# Designing a minibinder against a Bacteroidales glycosyltransferase

The starting design is a 75-residue minibinder that lays two helices against a glycosyltransferase from Bacteroidales. All structures and binding changes described here come from computation, not from observation in the laboratory.

Target sequence: MIPKIIHLCWFSNDPFPVEIKVCLDTWKRILPDFQVKHWTYQDAKAIGCRFINEALEARKWAFAADAVRFYAIYNEGGIYMDSDIFILKRFDHLIPEHGFVTFQENEMTQLQAAFFMGEKGNAFCKEVFEYYNSNPFLNPDGTYNTIISPITMYDVAKRRGYLPEDKEQHLPDDIIIYPAHYVIPRHKYPTTPDTFAEHRIFGSWRKRKPGRKIELFIKHAIATVRYAVFRR

Starting binder sequence: MSELQQEFRNQLLDAFAGEFVEEANEENLRKIAKLFKYFERMFAEYYNGYYDEDDELSDDEVIRELRRRYRRQRQ

In silico complex, binder last:
């Protein structure tokens, strides 16, 4: 049985930006029966994982969250959601009784790390978290281990026969991977009857060229203002 | 303020002016100004890891800039 708990990572003392508040508002409106568990800096540090602690000390929040999310589902069960997930409608029919569910990410046929759900103790999250529990964030030469969650998830899935094809796949250990159109990047795909969430892709902007960084932020800002001020 | 942040500010002002000033009433413009400041802070913290409050525009300064840029765009 998967508990009705949404795990949210937010490790800094900063207040939620308005674009994040807009997303969190959809959780409150559409998923009122779910309890949101906010993993703070102290909660993440208490896990006792070297990777997490080093990423937290370096203030590399996204990398700390990459590990914490799998621990949260392994240790407690429930649903992990990045803070920039905008919920469109209910998805109760996708919530598994056992095992683990995630989705594909369109552009790279990688696995969706921003939204997944699983039973406490599921094999998928256990194996993904073992990578973080066995490898430090700070390399011996002082550089950072910048592995990203889609890569660690892919390694676990491919050992079970996952194919990088955009289709529903059922893998050993009660693992289900749904096609990418269920959780879409805003403005990249039209919605379908199966679409229940948008990933506003706030974090991916850090890796873009300066002009592209600005363009993506402005598109997001315009959409957020239109929703928050003009309710459209 | 960094070169990247200055460029972001200029483009965000131009975009907000073009998108919103024509349809916005005074109440809307106040909300837009507050959101403008949140996006500037978010951009700075995301790419620089901190936000210098000495660089922040006031709500009134934002609204004046939005209206000025809107008028320029219509010429």
């Amino acid at each position: 049985m998967i508990p009705k708990i949404i795990h949210l990572c937010w490790f800094s003392n900063d207040p939620f930006p308005v674009e994040i508040k807009v997303c969190l508002d959809t959780w409150k409106r559409i998923l009122p029966d779910f309890q949101v568990k906010h993993w703070t800096y102290q909660d993440a540090k208490a896990i006792g994982c070297r990777f997490i602690n080093e990423a937290l000390e370096a203030r590399k929040w996204a990398f700390a969250a990459d590990a914490v999310r799998f621990y949260a589902i392994y240790n407690e069960g429930g649903i992990y959601m990045d803070s920039d997930i905008f919920i469109l409608k209910r998805f109760d029919h996708l919530i598994p009784e056992h095992g683990f569910v995630t989705f594909q990410e369109n552009e790279m046929t990688q696995l969706q790390a921003a939204f997944f759900m699983g039973e406490k103790g599921n094999a998928f999250c256990k194996e993904v978290f073992e990578y973080y529990n066995s490898n430090p964030f700070l390399n011996p030469d002082g550089t950072y281990n910048t592995i990203i969650s889609p890569i660690t998830m892919y390694d676990v899935a491919k050992r079970r026969g996952y194919l990088p094809e955009d289709k529903e796949q059922h893998l050993p250990d009660d693992i289900i991977i749904y096609p990418a159109h269920y959780v879409i990047p805003r403005h990249k795909y039209p919605t379908t009857p199966d679409t229940f969430a948008e990933h506003r892709i706030f974090g991916s902007w850090r890796k873009r060229k300066p002009g592209r960084k600005i363009e993506l932020f402005i598109k997001h800002a315009i959409a957020t203002v239109r929703y928050a001020v003009f309710r459209r | 303020m960094s070169e990247l942040q200055q460029e972001f500010r200029n483009q965000l002002l131009d975009a907000f002016a073009g998108e919103f000033v024509e349809e916005a009433n005074e109440e809307n413009l106040r909300k837009i100004a507050k959101l403008f400041k949140y996006f500037e802070r978010m951009f700075a913290e995301y790419y620089n890891g901190y936000y210098d409050e000495d660089d922040e525009l006031s709500d009134d300064e934002v609204i004046r800039e939005l209206r000025r840029r809107y008028r320029r765009q219509r010429q």

The site is mainly a greasy target helix running from Pro210 to Phe230. The binder's first helix covers it with Leu4, Phe8, Leu12, Phe16 and Phe20, and its second with Ile32, Leu35, Phe39, Met42, Phe43 and Tyr47. At one end, binder Glu19 and Glu23 form salt bridges with target Arg226 and Arg232. At the other, binder Tyr46 hydrogen bonds to the target backbone at Phe202 and Gly203. Each design below mutates the current lead, initially this starting binder, and is compared with it.

1. Would mutating glutamine 11 to phenylalanine, glutamate 23 to asparagine and asparagine 28 to aspartate strengthen the predicted grip on the target? No, it is predicted to weaken. In the current lead, Gln11 touches target Ile214, Glu23 pairs with target Arg232, and Asn28 lies against target Val229 and Phe230. The variant cannot be placed reliably, so its contacts are unknown. Giving up a salt bridge and putting a charge beside greasy residues are both plausible costs.

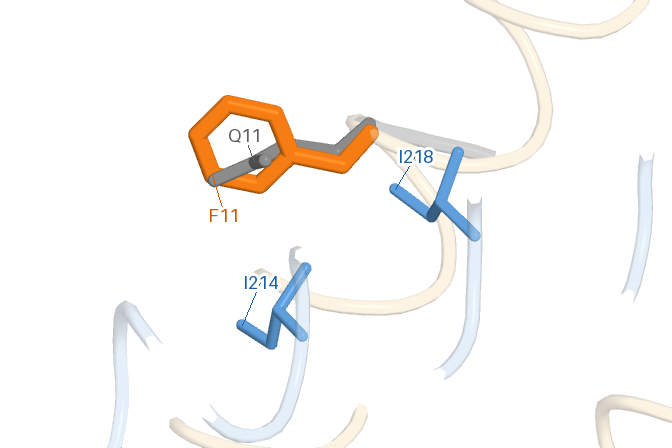
Glutamine 11 to phenylalanine, overlaid on the earlier pose near target Ile214 and Ile218, with the old side chain gray, the new one orange and target residues blue. Throughout, dashed lines are the polar contacts of just the one model drawn; the text follows the consensus of the predictions, so the two can differ.

2. What is the expected outcome of phenylalanine 8 to tyrosine, phenylalanine 20 to aspartate and glutamate 23 to serine? Probably diminished binding. Phe8 nestles among target Ile214, Phe217 and Ile218, while Phe20 covers target Ile222, Val225, Arg226 and Phe230. No dependable pose emerges. Each change makes a nonpolar contact more polar or removes a charge pair, so any of them could contribute.

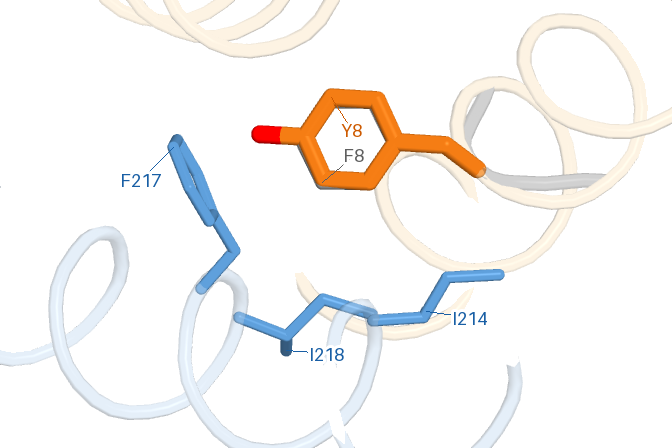
Phenylalanine 8 to tyrosine, overlaid on the earlier pose beside target Ile214, Phe217 and Ile218.

3. Does a design with phenylalanine 16 to aspartate and glutamate 23 to glutamine outperform the current lead? No, it is predicted to underperform. Phe16 rests on target Ala221, Ile222 and Val225, which offer a carboxylate nothing to replace the water it would shed. Glutamine keeps the length of Glu23 but lacks its charge. Either could explain the loss, though the variant's position is too uncertain to tell.

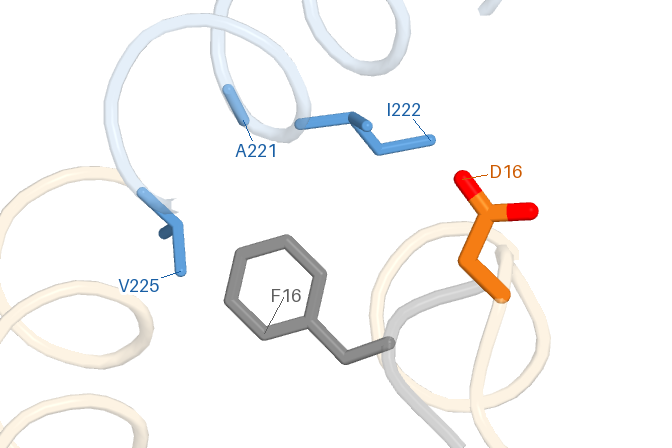
Phenylalanine 16 to aspartate, overlaid on the earlier pose beside target Ala221, Ile222 and Val225.

4. Could methionine 42 to arginine, glutamate 45 to leucine and asparagine 48 to aspartate boost predicted affinity? Yes, the model expects a boost. Arg42 leans on target Phe217 as methionine did, something its long hydrocarbon stem allows. Positions 45 and 48 make no lasting target contact before or after, and binder Tyr47 loses touch with Phe217. These contacts do not explain the gain. All three mutations carry forward into the new lead.

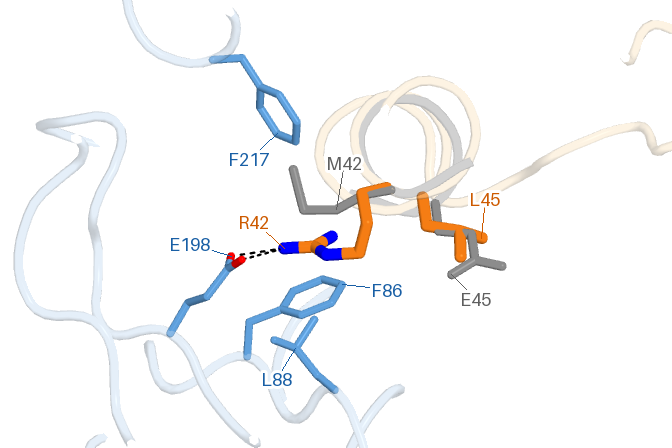
Methionine 42 to arginine and glutamate 45 to leucine, with the old binder overlaid on the new pose near target Phe86, Leu88, Glu198 and Phe217.

5. Is it true that phenylalanine 8 to leucine with phenylalanine 20 to aspartate would impair modelled recognition of the target? True, recognition is predicted to suffer badly. Leucine keeps position 8 nonpolar beside target Ile214, Phe217 and Ile218, whereas aspartate replaces a ring that covers target Ile222, Val225 and Phe230. That makes Asp20 the likelier culprit on chemical grounds, but it is not tested alone and the variant has no trustworthy pose.

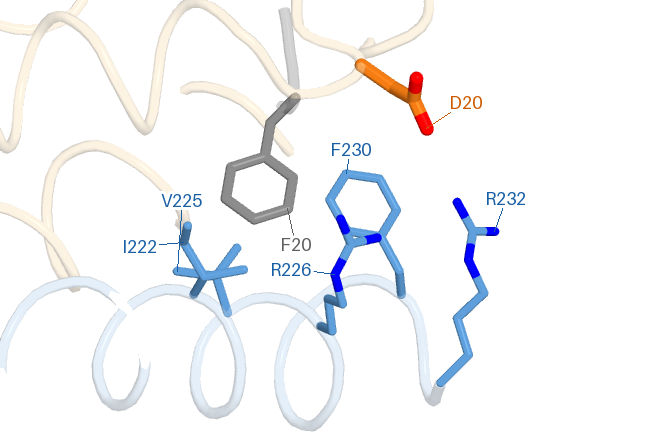
Phenylalanine 20 to aspartate, overlaid on the earlier pose near target Ile222, Val225, Arg226, Phe230 and Arg232.

6. How does a design with arginine 42 to tyrosine, phenylalanine 43 to valine and tyrosine 46 to phenylalanine stack up against the current lead? Far behind it in predicted binding. In the lead, Arg42 meets target Phe217, Phe43 spans target Ile214 and Phe217, and Tyr46 now only grazes target Trp205. The new arrangement is unresolved. Valine may be too short to fill the space Phe43 leaves, and a rigid ring may fit poorly at position 42.

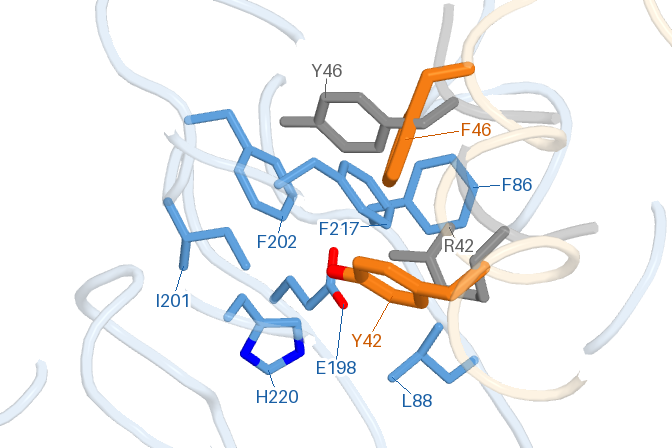
Arginine 42 to tyrosine and tyrosine 46 to phenylalanine, overlaid on the earlier pose near target Phe86, Leu88, Glu198, Ile201, Phe202, Phe217 and His220.

7. Would lysine 31 to tyrosine, isoleucine 32 to tryptophan and tyrosine 47 to tryptophan tighten the modelled grip? No, the predicted grip is much weaker. Lys31 brushes target Val229, Ile32 fits against target Val229 and Phe230, and Tyr47 lies along target Lys213. All three replacements are bulky aromatics, and the variant finds no convincing placement. Crowding is a reasonable guess, particularly at position 32.

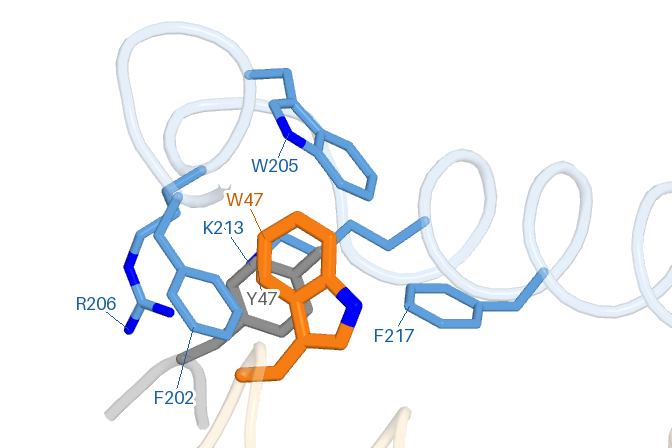
Tyrosine 47 to tryptophan, shown with target Phe202, Trp205, Arg206, Lys213 and Phe217.

8. What should we expect from glutamate 23 to asparagine, asparagine 28 to glutamate and tyrosine 46 to arginine? Greatly diminished binding, according to the model. The shorter, neutral Asn23 loses the salt bridge to target Arg232 and hardly reaches target Phe230. Glu28 keeps its predecessor's contacts with target Val229 and Phe230, but brings a charge to them. Position 46 trades a glancing contact with target Trp205 for one with target Phe217. The lost bridge is the clearest change, though it need not be the whole cause.

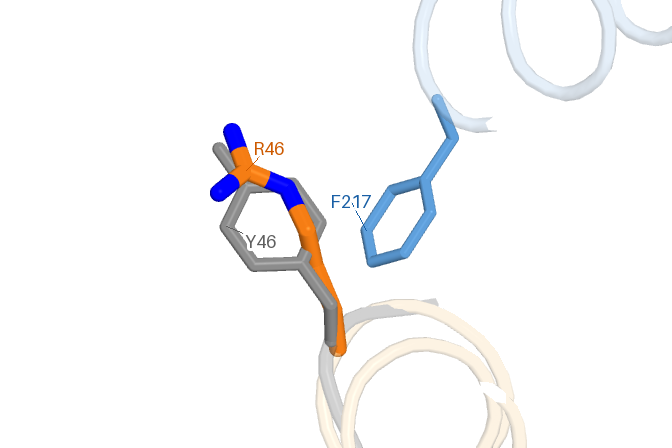
Tyrosine 46 to arginine near target Phe217, with the old binder overlaid on the new pose.

9. Does the variant with phenylalanine 20 to tyrosine and phenylalanine 39 to glutamine outperform the current lead? No, it is computed to underperform by a wide margin. Tyrosine adds a hydroxyl to the ring lying on target Ile222, Val225, Arg226 and Phe230. Glutamine removes the ring that covers target Phe217, Ala221 and Thr224. Without a reliable pose, we can only infer that at least one of these patches dislikes added polarity or a changed shape.

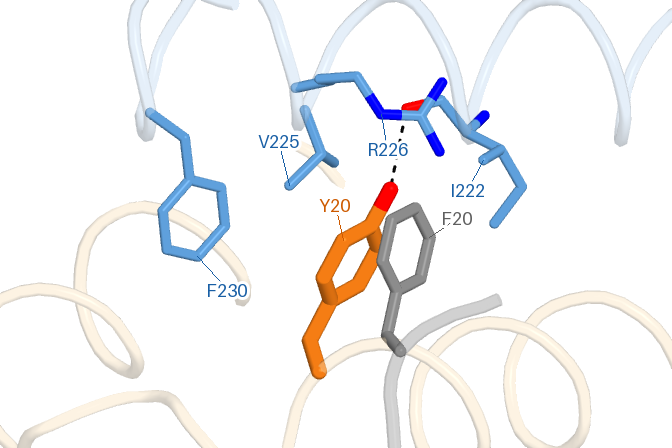
Phenylalanine 20 to tyrosine, shown with target Ile222, Val225, Arg226 and Phe230.

10. Could leucine 4 to tyrosine, phenylalanine 20 to glutamine and phenylalanine 43 to alanine raise predicted affinity? No, it likely falls sharply in the model. Leu4 touches target Ile214, Phe43 covers target Ile214 and Phe217, and Phe20 fills the patch around target Val225. The variant's binding position is undetermined. Removing a large ring from each helix probably strips away more nonpolar surface than a tyrosine at the edge can restore.

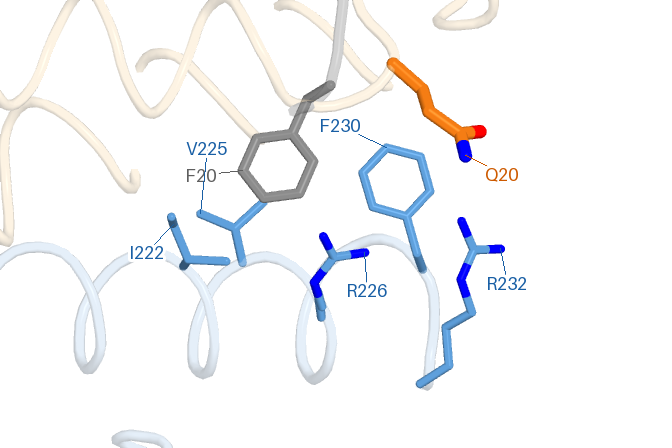
Phenylalanine 20 to glutamine, overlaid on the earlier pose near target Ile222, Val225, Arg226, Phe230 and Arg232.

11. Is it true that tyrosine 50 to proline with aspartate 54 to glutamate would impair modelled recognition? Not true; recognition is predicted to improve greatly. Both positions lie in a binder loop, and neither holds a contact with the target before or after. Elsewhere, binder Leu35 gains a contact with target Val18. Proline restricts the backbone and might help settle the neighboring second helix, but the contacts cannot establish this or divide the credit. Both mutations join the lead.

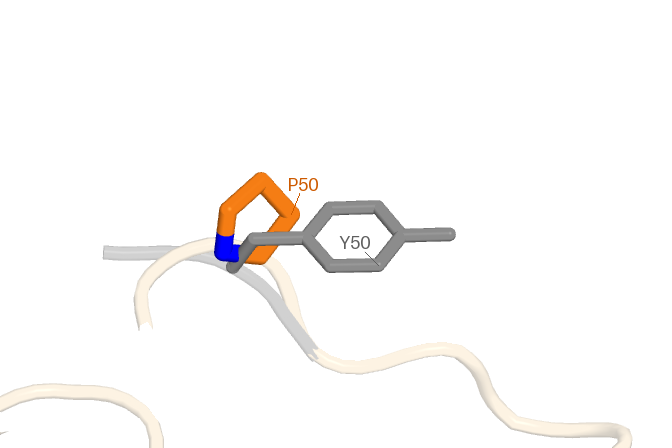
Tyrosine 50 to proline, with the old binder overlaid on the new pose and no target residue near enough to draw.

12. How do glutamate 7 to lysine, asparagine 28 to lysine and arginine 42 to isoleucine together compare with the current lead? Well behind it in computed binding. Lys7 still touches target Ile214, and Lys28 still touches target Val229 and Phe230. Arg42, however, reaches target Pro17 in this lead and forms a salt bridge with target Glu19, while Ile42 keeps only the contact with target Phe217. The binder shifts: its Ile32 gains target Val225, but its Leu35 and Tyr38 leave target Val18, breaking a hydrogen bond from Tyr38 to that residue's backbone. Arginine may anchor this flank, although the added lysines could also matter on a target helix rich in positive charge.

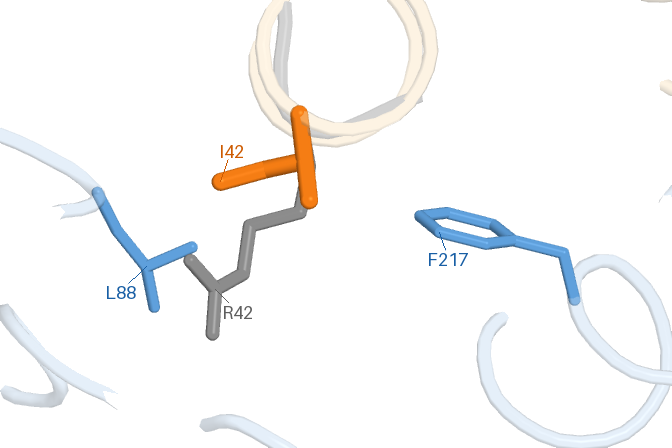
Arginine 42 to isoleucine near target Leu88 and Phe217, with the old binder overlaid on the new pose.

13. Would glutamate 27 to arginine and aspartate 55 to phenylalanine strengthen the predicted grip? No, predicted binding stays roughly where it was. Position 27 on the second helix and position 55 in the loop stay clear of steady target contact, which may be why such large chemical changes are tolerated. Binder Arg42 picks up target Phe202 with no evident benefit, and neither mutation is kept from this design.

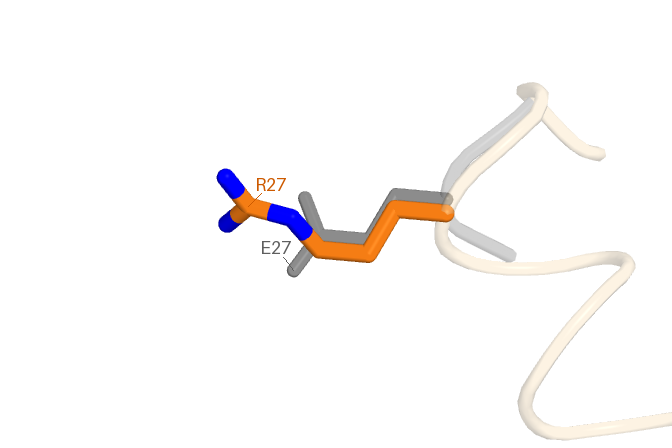
Glutamate 27 to arginine, with no target residue near enough to draw.

14. What is the expected outcome of isoleucine 32 to glutamate, leucine 35 to methionine and phenylalanine 39 to methionine? Probably much weaker binding. These residues form a nonpolar stripe on the second helix: Ile32 meets target Val229 and Phe230, Leu35 meets target Val18 and Val225, and Phe39 meets target Phe217, Ala221, Thr224 and Val225. The model cannot seat the variant with confidence. Glutamate would bury a charge, and the flexible methionines may fill their spaces less well.

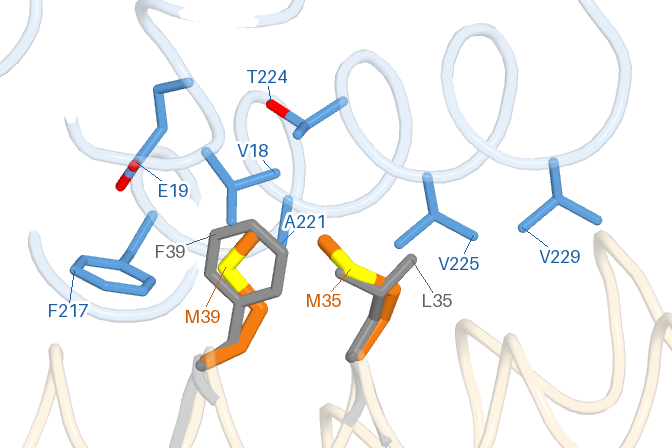
Phenylalanine 39 to methionine and leucine 35 to methionine, overlaid on the earlier pose near target Val18, Glu19, Phe217, Ala221, Thr224, Val225 and Val229.

15. Does a design with phenylalanine 8 to methionine, glutamate 27 to arginine and aspartate 52 to asparagine outperform the current lead? Yes, it is predicted to outperform it. Met8 keeps target Ile214 and Phe217 but lets go of target Ile218. Positions 27 and 52 remain without persistent target contacts, while binder Arg42 exchanges target Pro17 for Phe202. Methionine's pliable, nonpolar chain may suit this pocket, but the contacts give no clear reason for the gain, and no mutation is isolated. All three are kept.

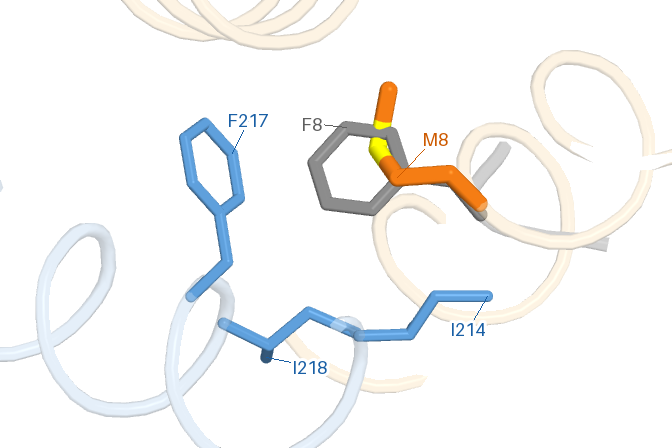
Phenylalanine 8 to methionine, shown with target Ile214, Phe217 and Ile218.

Design 15 is the best overall, with a confidently modelled interface and far better predicted binding than the start. It carries Met8, Arg27, Arg42, Leu45, Asp48, Pro50, Asn52 and Glu54.

Final binder sequence: MSELQQEMRNQLLDAFAGEFVEEANERNLRKIAKLFKYFERRFALYYDGPYNEEDELSDDEVIRELRRRYRRQRQ

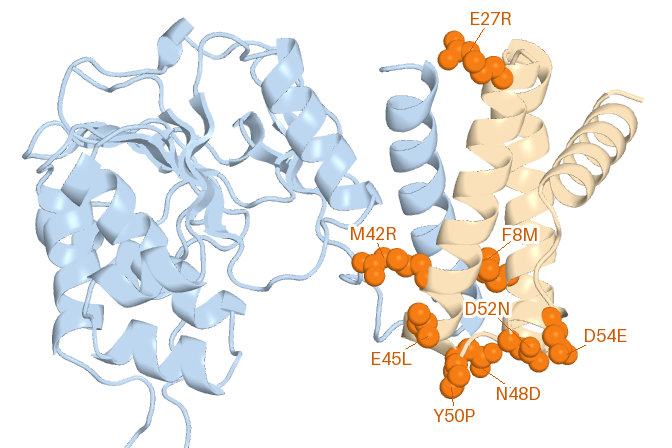
The whole final complex, with the target pale blue, the binder pale orange and side chains that differ from the start as orange spheres.

The predictions favor a binder that keeps the target's stripe from Ile214 to Phe230 covered with nonpolar side chains: phenylalanine at binder positions 16, 20, 39 and 43, aliphatic residues at 4, 12, 32 and 35, and methionine or phenylalanine at 8. Around that core they favor matched polar partners. Binder Glu19 and Glu23 pair with target Arg226 and Arg232, and binder Arg42 pairs with target Glu19. Binder Tyr38 hydrogen bonds to target Val18 and Glu19, Tyr46 to target Gly203 and Arg206, and Tyr47 to target Trp205.

Because mutations come in groups, these preferences are inferences. Still, every design that replaces Phe20 or Glu23 fares worse, while the loop carrying Pro50 and Glu54 shows that positions away from the interface can improve predicted binding. The predictions argue against placing charged or polar groups in the greasy core, shrinking Phe43, crowding position 32 and giving up the flanking salt bridges.